Q: The target is acylphosphatase from Lacticaseibacillus paracasei: MVKLAKQIVVRGRVQGVGFRWATKMIADNLDISGTIENRSDGSVFIQAAGEPLNLAKFVAKVKAGPNPYANVSTYEEQPLEDVPNFRGFQVTG

The starting binder is a nanobody: QVQLVESGGGVVQPGRSLRLSCAASGFTFSTYDMGWYRQAPGKQRELVASISDSGGYTNYADSVKGRFTISRDNSKNTMYLQMNSLKPEDTAVYYCAKDLFYSEPGTSDYWGQGTQVTVSS

This is the structural model for those sequences.
């Protein structure tokens, strides 16, 4: 069973609009583990790990905006070489 | 048990001000984005203003920009909406919301019960 992991930075109307908790609901439904937090520069930082197909679905939903109030104007990702042992998907900050 | 209780509504003349409060309990208030919604009779509920967990980022509907100010005090688990220069079009029931989901009022732990604001001449 292969899991992939990514770190993701999104910018736009992504803070103060319920982005993190909407993203957690998506992650939980897709069995994606990881973390999500607001950064002081206005961006949202995500670490996400899961089965390749589910991770791809997760990424697509994040890029599209996880709720109607969010707007993702930039999206950046990098692979994580080692998959951390996350316990579910947690809002950390 | 999540509870959100709105207060501060009333009947006022156009041009006057009101300040709404939302008292929150049963969850870690300081980790959630929060928002104010309103619903006028026969209309869909609309997001009026929202605020990040720290209070550093706010958003407003175009119809209220420059007149309304959202704020929060995480030490008191309370969110506020200062409503200045009120217009008849602002007449609605105002709801506070956790996480800005569009769940039905009173059917989940994301919404308060509402406070009526009536602006009439």
């Amino acid at each position: 069973m292969v899991k992939l992991a990514k770190q993701i930075v999104v910018r736009g109307r992504v803070q103060g609009v319920g982005f993190r908790w909407a993203t957690k609901m998506i992650a939980d439904n897709l069995d994606i583990s990881g973390t999500i937090e607001n950064r002081s520069d206005g961006s949202v930082f995500i670490q996400a790990a899961g089965e390749p197909l589910n991770l791809a679905k997760f990424v697509a939903k994040v890029k599209a905006g996880p709720n109607p109030y969010a707007n993702v104007s930039t999206y950046e990702e990098q692979p994580l070489e080692d998959v951390p042992n996350f316990r579910g998907f947690q809002v950390t900050g | 048990q999540v509870q959100l209780v709105e207060s501060g509504g009333g009947v006022v003349q156009p041009g006057r001000s009101l300040r709404l409060s939302c008292a929150a309990s049963g969850f870690t208030f300081s980790t959630y984005d929060m928002g104010w919604y309103r619903q006028a009779p026969g209309k869909q509920r609309e997001l009026v203003a929202s605020i990040s967990d720290s209070g550093g980022y706010t958003n407003y509907a175009d119809s209220v920009k420059g007149r309304f100010t959202i704020s929060r005090d995480n030490s008191k688990n309370t969110m506020y909406l200062q409503m200045n220069s009120l217009k008849p079009e602002d007449t609605a029931v105002y709801y506070c919301a956790k996480d800005l989901f569009y769940s039905e009022p009173g059917t989940s732990d994301y919404w308060g019960q509402g406070t009526q604001v009536t602006v009439s001449s």

Where do they meet?

A: All structures and binding effects here are model predictions, not experimental findings. Numbering runs sequentially along each chain. The site centres on the target's Q15 to G18 loop and the helix carrying R20, W21 and M25. Binder D33 hydrogen-bonds to the loop's backbone and, like binder D53, forms a salt bridge with target R20. CDR3 and framework residues surround target Y69.

Q: What do T31S, N59Y and T107Y do to the binder?

A: T31 in CDR1 grazes target R20 and W21, N59 in CDR2 rests against target R13, and T107 in CDR3 has no lasting contact. The design comes out ahead in the prediction and becomes the parent. S31 makes no stable contact, Y59 adds target V17, and Y107 reaches target M25, as does binder E104. Covering these nonpolar side chains may help, though no mutation is isolated.

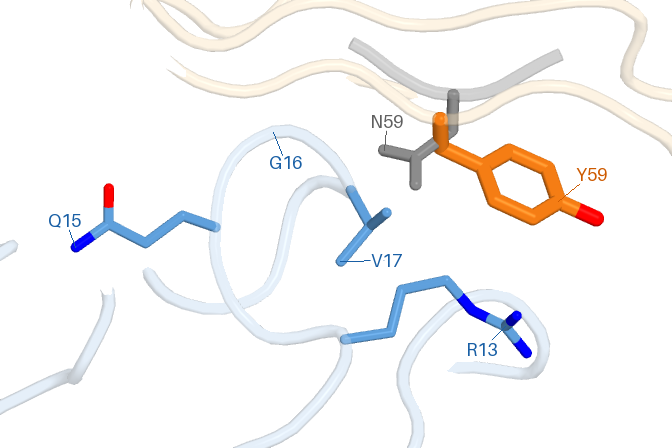
N59Y with target R13, Q15, G16 and V17, showing the old side chain in gray, the new in orange and the target in blue. Only one of the repeated predictions is pictured each time, with dashes for its possible hydrogen bonds; a bond that most other predictions lack is treated as absent in the text.

Q: What about Y102W?

A: Y102 in CDR3 lies against target P68. The design scores level with the parent, which stays. Tryptophan adds target N67, but binder D33 and Y57 each lose a hydrogen bond to the target's backbone, perhaps offsetting that.

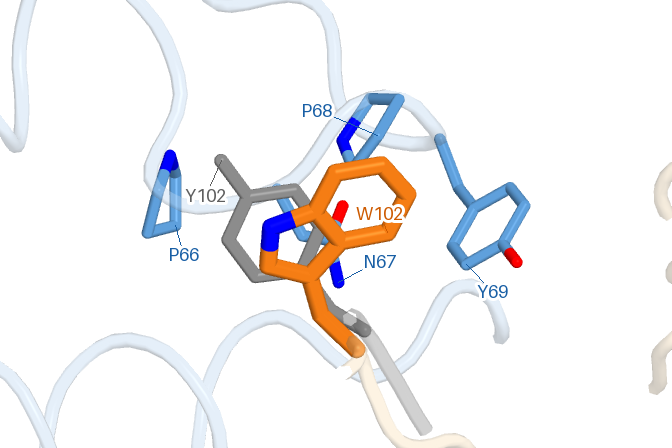
Y102W beside target N67, P68 and Y69.

Q: And Y57W with Y59N?

A: Y57 in CDR2 touches target Q15 and G42 and hydrogen-bonds to the backbone of S40 and G42; binder Y59 covers target R13 and V17. Predicted affinity is about unchanged, so neither mutation is kept. W57 contacts target Q15, D41 and G42, and both new residues hydrogen-bond to Q15, plausibly replacing what is lost.

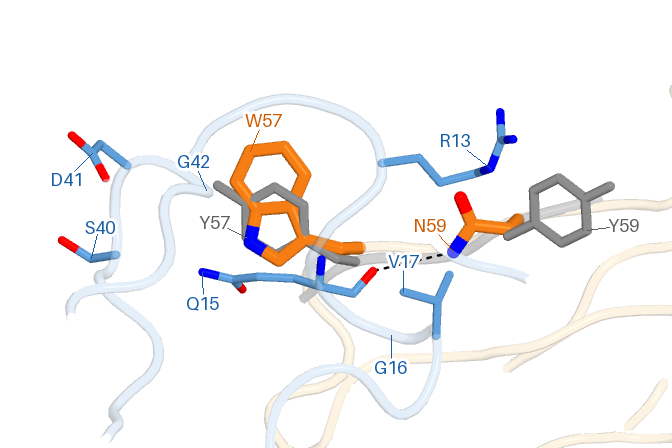
Y57W and Y59N with target R13, Q15, D41 and G42.

Q: How do Y59N, L100F and F101T fare?

A: Y59 covers target R13 and V17. In CDR3, L100 touches target V17 and Y69, and F101 meets target W21. This design scores below the parent and is dropped. N59 bonds to target Q15, F100 adds target G18, and T101 still touches target W21, though binder D99 no longer does. Losing the ring at 101 may be the cost, but the mutations are not separated.

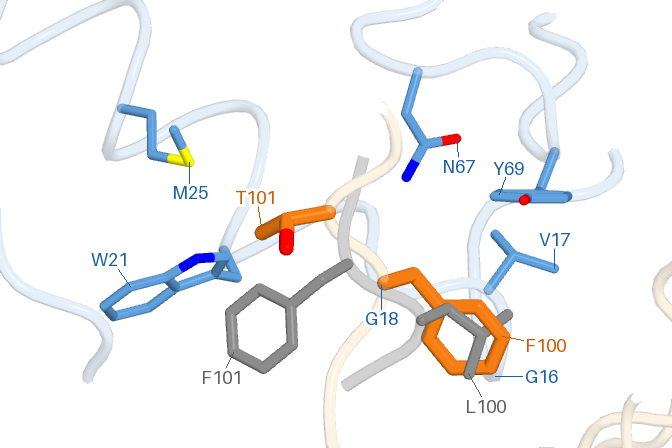
L100F and F101T among target V17, G18, W21 and Y69.

Q: What happens with Y59E and K98R?

A: Y59 again starts on target R13 and V17, while K98 in CDR3 has no regular target partner. The pair is expected to reduce affinity greatly and is not kept. E59 touches the same residues, R98 touches none steadily, and binder D99 loses target W21. These contacts do not explain so large a drop, especially as glutamate might seem suited to a neighbouring arginine.

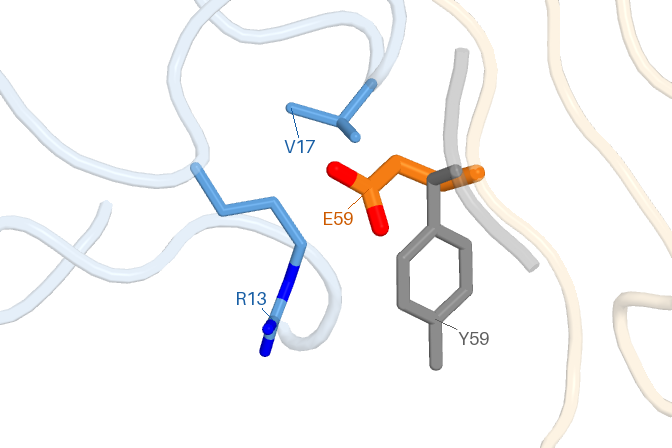
Y59E beside target R13 and V17.

Q: And S31R with F101Y?

A: S31 has no stable contact, and F101 leans on target W21. The design scores above the parent and replaces it. R31 hydrogen-bonds to the backbone of target V91, while Y101 settles against target A22, M25 and N67. Either arginine's long reach or the ring's broader packing could be responsible.

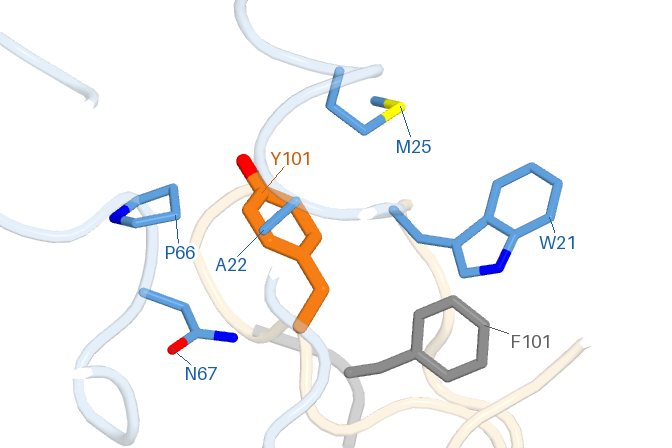
F101Y with target W21, A22, M25 and N67.

Q: What comes of R31S, Y59N and Y101W?

A: R31 bonds to target V91, Y59 touches target R13, and Y101 contacts target A22, M25 and N67. The prediction is roughly a tie, and the parent stands. The V91 bond goes, N59 keeps target R13, and W101 bonds through its backbone to target Y69. Binder Y102 takes over target A22 and N67, suggesting that neighbouring rings can cover for each other.

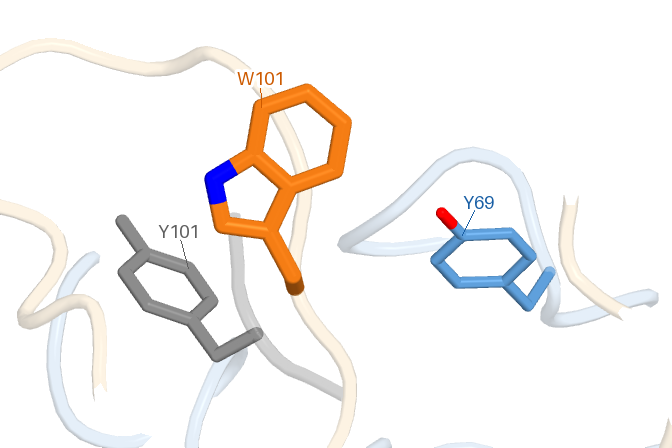
Y101W near target Y69, with the old binder overlaid on the new pose.

Q: How about Y57T and L100F?

A: Y57 lies on target Q15 and G42, bonding to the latter's backbone, and L100 sits against target V17 and Y69. Little change in affinity is expected, and neither is adopted. T57 gives up target G42 but hydrogen-bonds to Q15. F100 adds target G18, while binder D33 and Y37 each lose a hydrogen bond. Gains and losses may cancel.

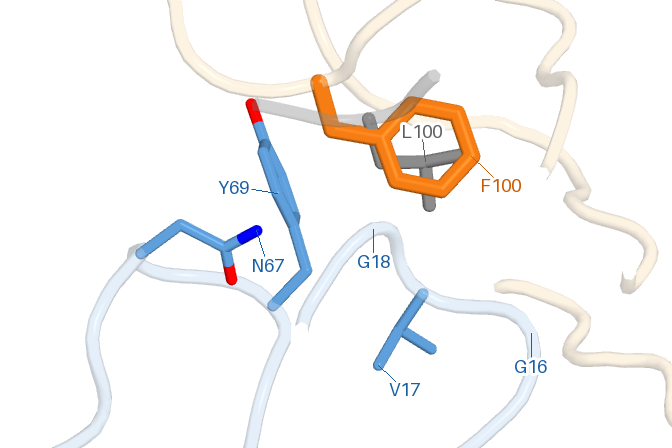
L100F among target V17, G18 and Y69.

Q: What do Y59N, Y102T and S103P give?

A: Y59 rests on target R13, Y102 only brushes target Y69, and S103 in CDR3 has no lasting contact. The design comes out even in the prediction, leaving the parent in place. N59 bonds to target Q15's backbone, T102 meets target N67 and P68, and P103 grazes target Y69. A ring at 102 seems dispensable here.

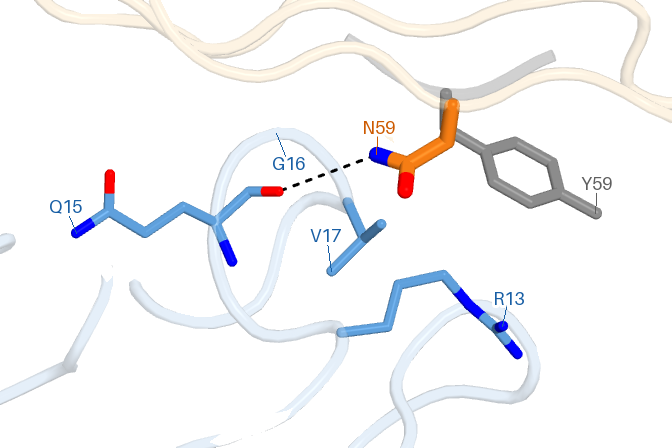
Y59N with target R13, Q15, G16 and V17.

Q: And Y59N with Y101F and Y102P?

A: Y59 touches target R13, Y101 target A22, M25 and N67, and Y102 just reaches target Y69. It scores alongside the parent, which is retained. N59 keeps target R13, F101 lies on target W21 and M25, and P102 meets target P68. Nonpolar packing apparently makes up for the tyrosines.

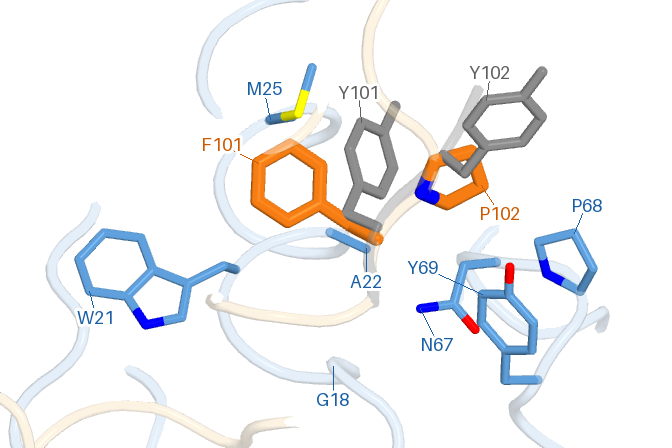
Y101F and Y102P with target W21, M25, N67 and P68.

Q: What about I51N, D53Y and Y102I?

A: In CDR2, I51 skims target G16 and D53 forms its salt bridge with target R20; Y102 brushes target Y69. The design comes out far behind in the prediction and is discarded. It has no reliable modelled placement, so new contacts cannot be read. Tyrosine cannot keep the salt bridge, and asparagine may unsettle the usually buried position 51, but both explanations are inferences.

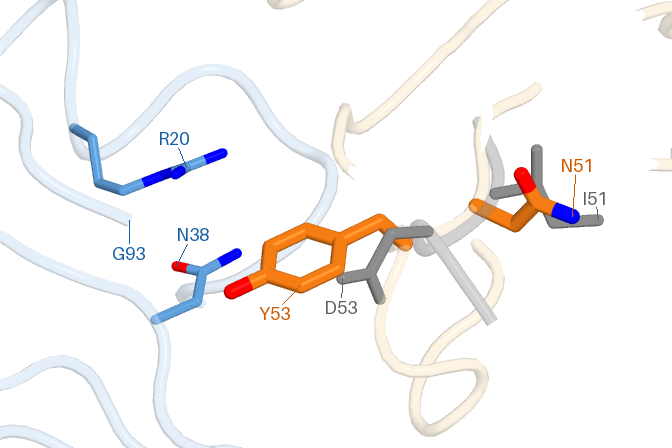
D53Y and I51N with target R20, N38 and G93, the old binder overlaid on the new pose.

Q: How do R31S, G35S, Y59N and Y101F do together?

A: R31 bonds to target V91, G35 in CDR1 has no stable contact, Y59 touches target R13, and Y101 covers target A22, M25 and N67. The combination is expected to enhance affinity and becomes the parent. S31 grazes target R20 and W21, N59 bonds to target G16's backbone, and F101's backbone bonds to target Y69. Binder D53 regains its bond to target N38. S35 has no steady target partner, so any contribution is probably indirect, perhaps by supporting the binder's loops.

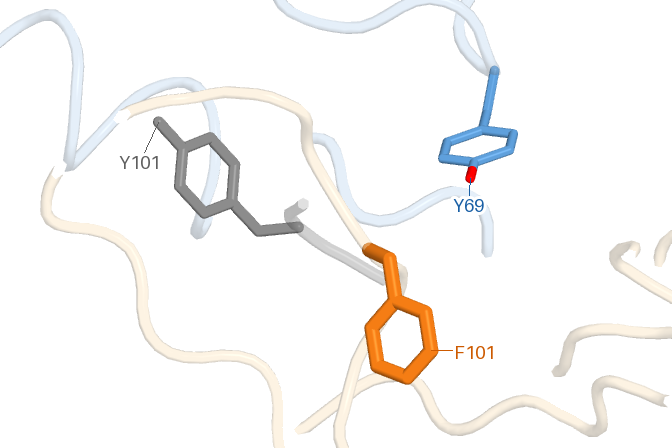
Y101F near target Y69, with the old binder overlaid on the new pose.

Q: What does F101Y do alone?

A: F101 holds target Y69 through its backbone. The design scores below the parent, so phenylalanine stays. Y101 keeps that bond, while binder D99 loses target W21 and other contacts appear, leaving no clear cause. Since the same mutation came out ahead together with S31R, either that partner supplied the gain or the hydroxyl's effect depends on its surroundings.

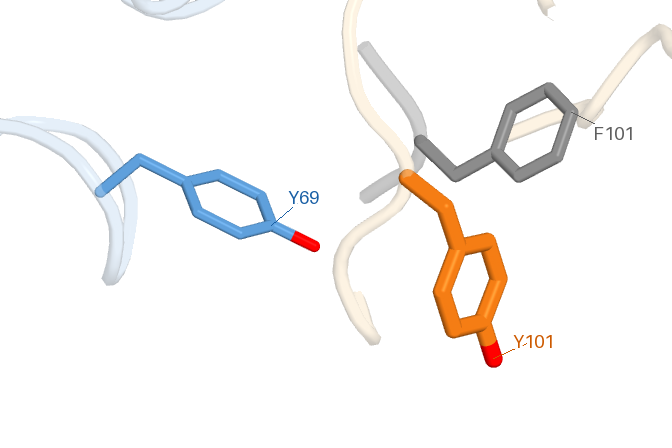
F101Y beside target Y69.

Q: And S35G with S54R?

A: Neither S35 nor S54, in CDR2, contacts the target consistently. This pair comes out behind in the prediction and is dropped. The new residues make no lasting contact either, but binder D53 loses target N38 and binder Y102 loses target A22. An indirect shift of the loops is plausible, from either mutation.

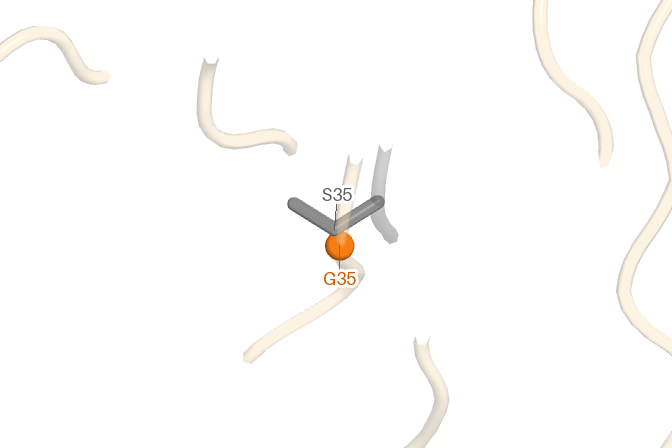
S35G, with no target residue close enough to draw.

Q: What about S31R with S35G?

A: S31 lightly touches target R20 and W21, and S35 has no regular target partner. The mutations are expected to reduce affinity, and the parent stays. R31 engages target W21 and V91, yet binder F101 loses its bond to target Y69 and binder Y102 again leaves target A22. Both designs that remove S35 fall behind, hinting that it helps position CDR3, although it is never changed alone.

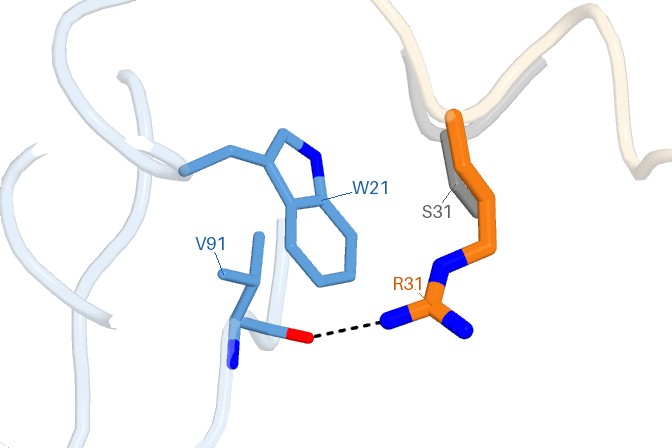
S31R with target W21 and V91.

Q: Which design is best overall?

A: The one that differs from the start by T31S, G35S and T107Y: QVQLVESGGGVVQPGRSLRLSCAASGFTFSSYDMSWYRQAPGKQRELVASISDSGGYTNYADSVKGRFTISRDNSKNTMYLQMNSLKPEDTAVYYCAKDLFYSEPGYSDYWGQGTQVTVSS

It scores far above the starting design, and its predicted interface is moderately confident.

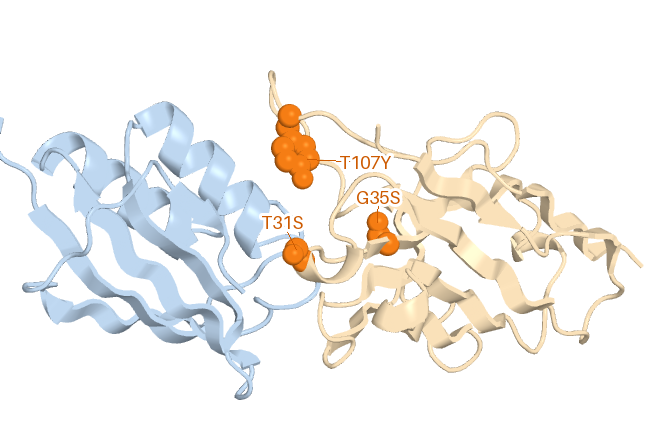
The whole final complex, with the target pale blue, the binder pale orange and side chains that differ from the start as orange spheres.

Q: What does this target want from a binder?

A: The predictions favor acidic residues at binder 33 and 53 around target R20, and polar side chains at 33, 50 and 59 to hydrogen-bond with the backbone of target G16 to G18. Aromatic and nonpolar packing surrounds this core: binder Y32 on target W21, Y107 on target M25, and L47 and L100 on target Y69, which also bonds to binder Y37. Several of these are never varied, so their importance is inferred from contacts.

In the best design's setting, the predictions favor serines at binder 31 and 35, and phenylalanine over tyrosine at 101. Positions 57 and 102 tolerate several sizes, and 59 accepts asparagine or tyrosine. The combinations to avoid most are I51N with D53Y and Y102I, and Y59E with K98R; the one placing threonine at 101 is also disfavored. A larger side chain that touches more of the target does not by itself improve predicted affinity.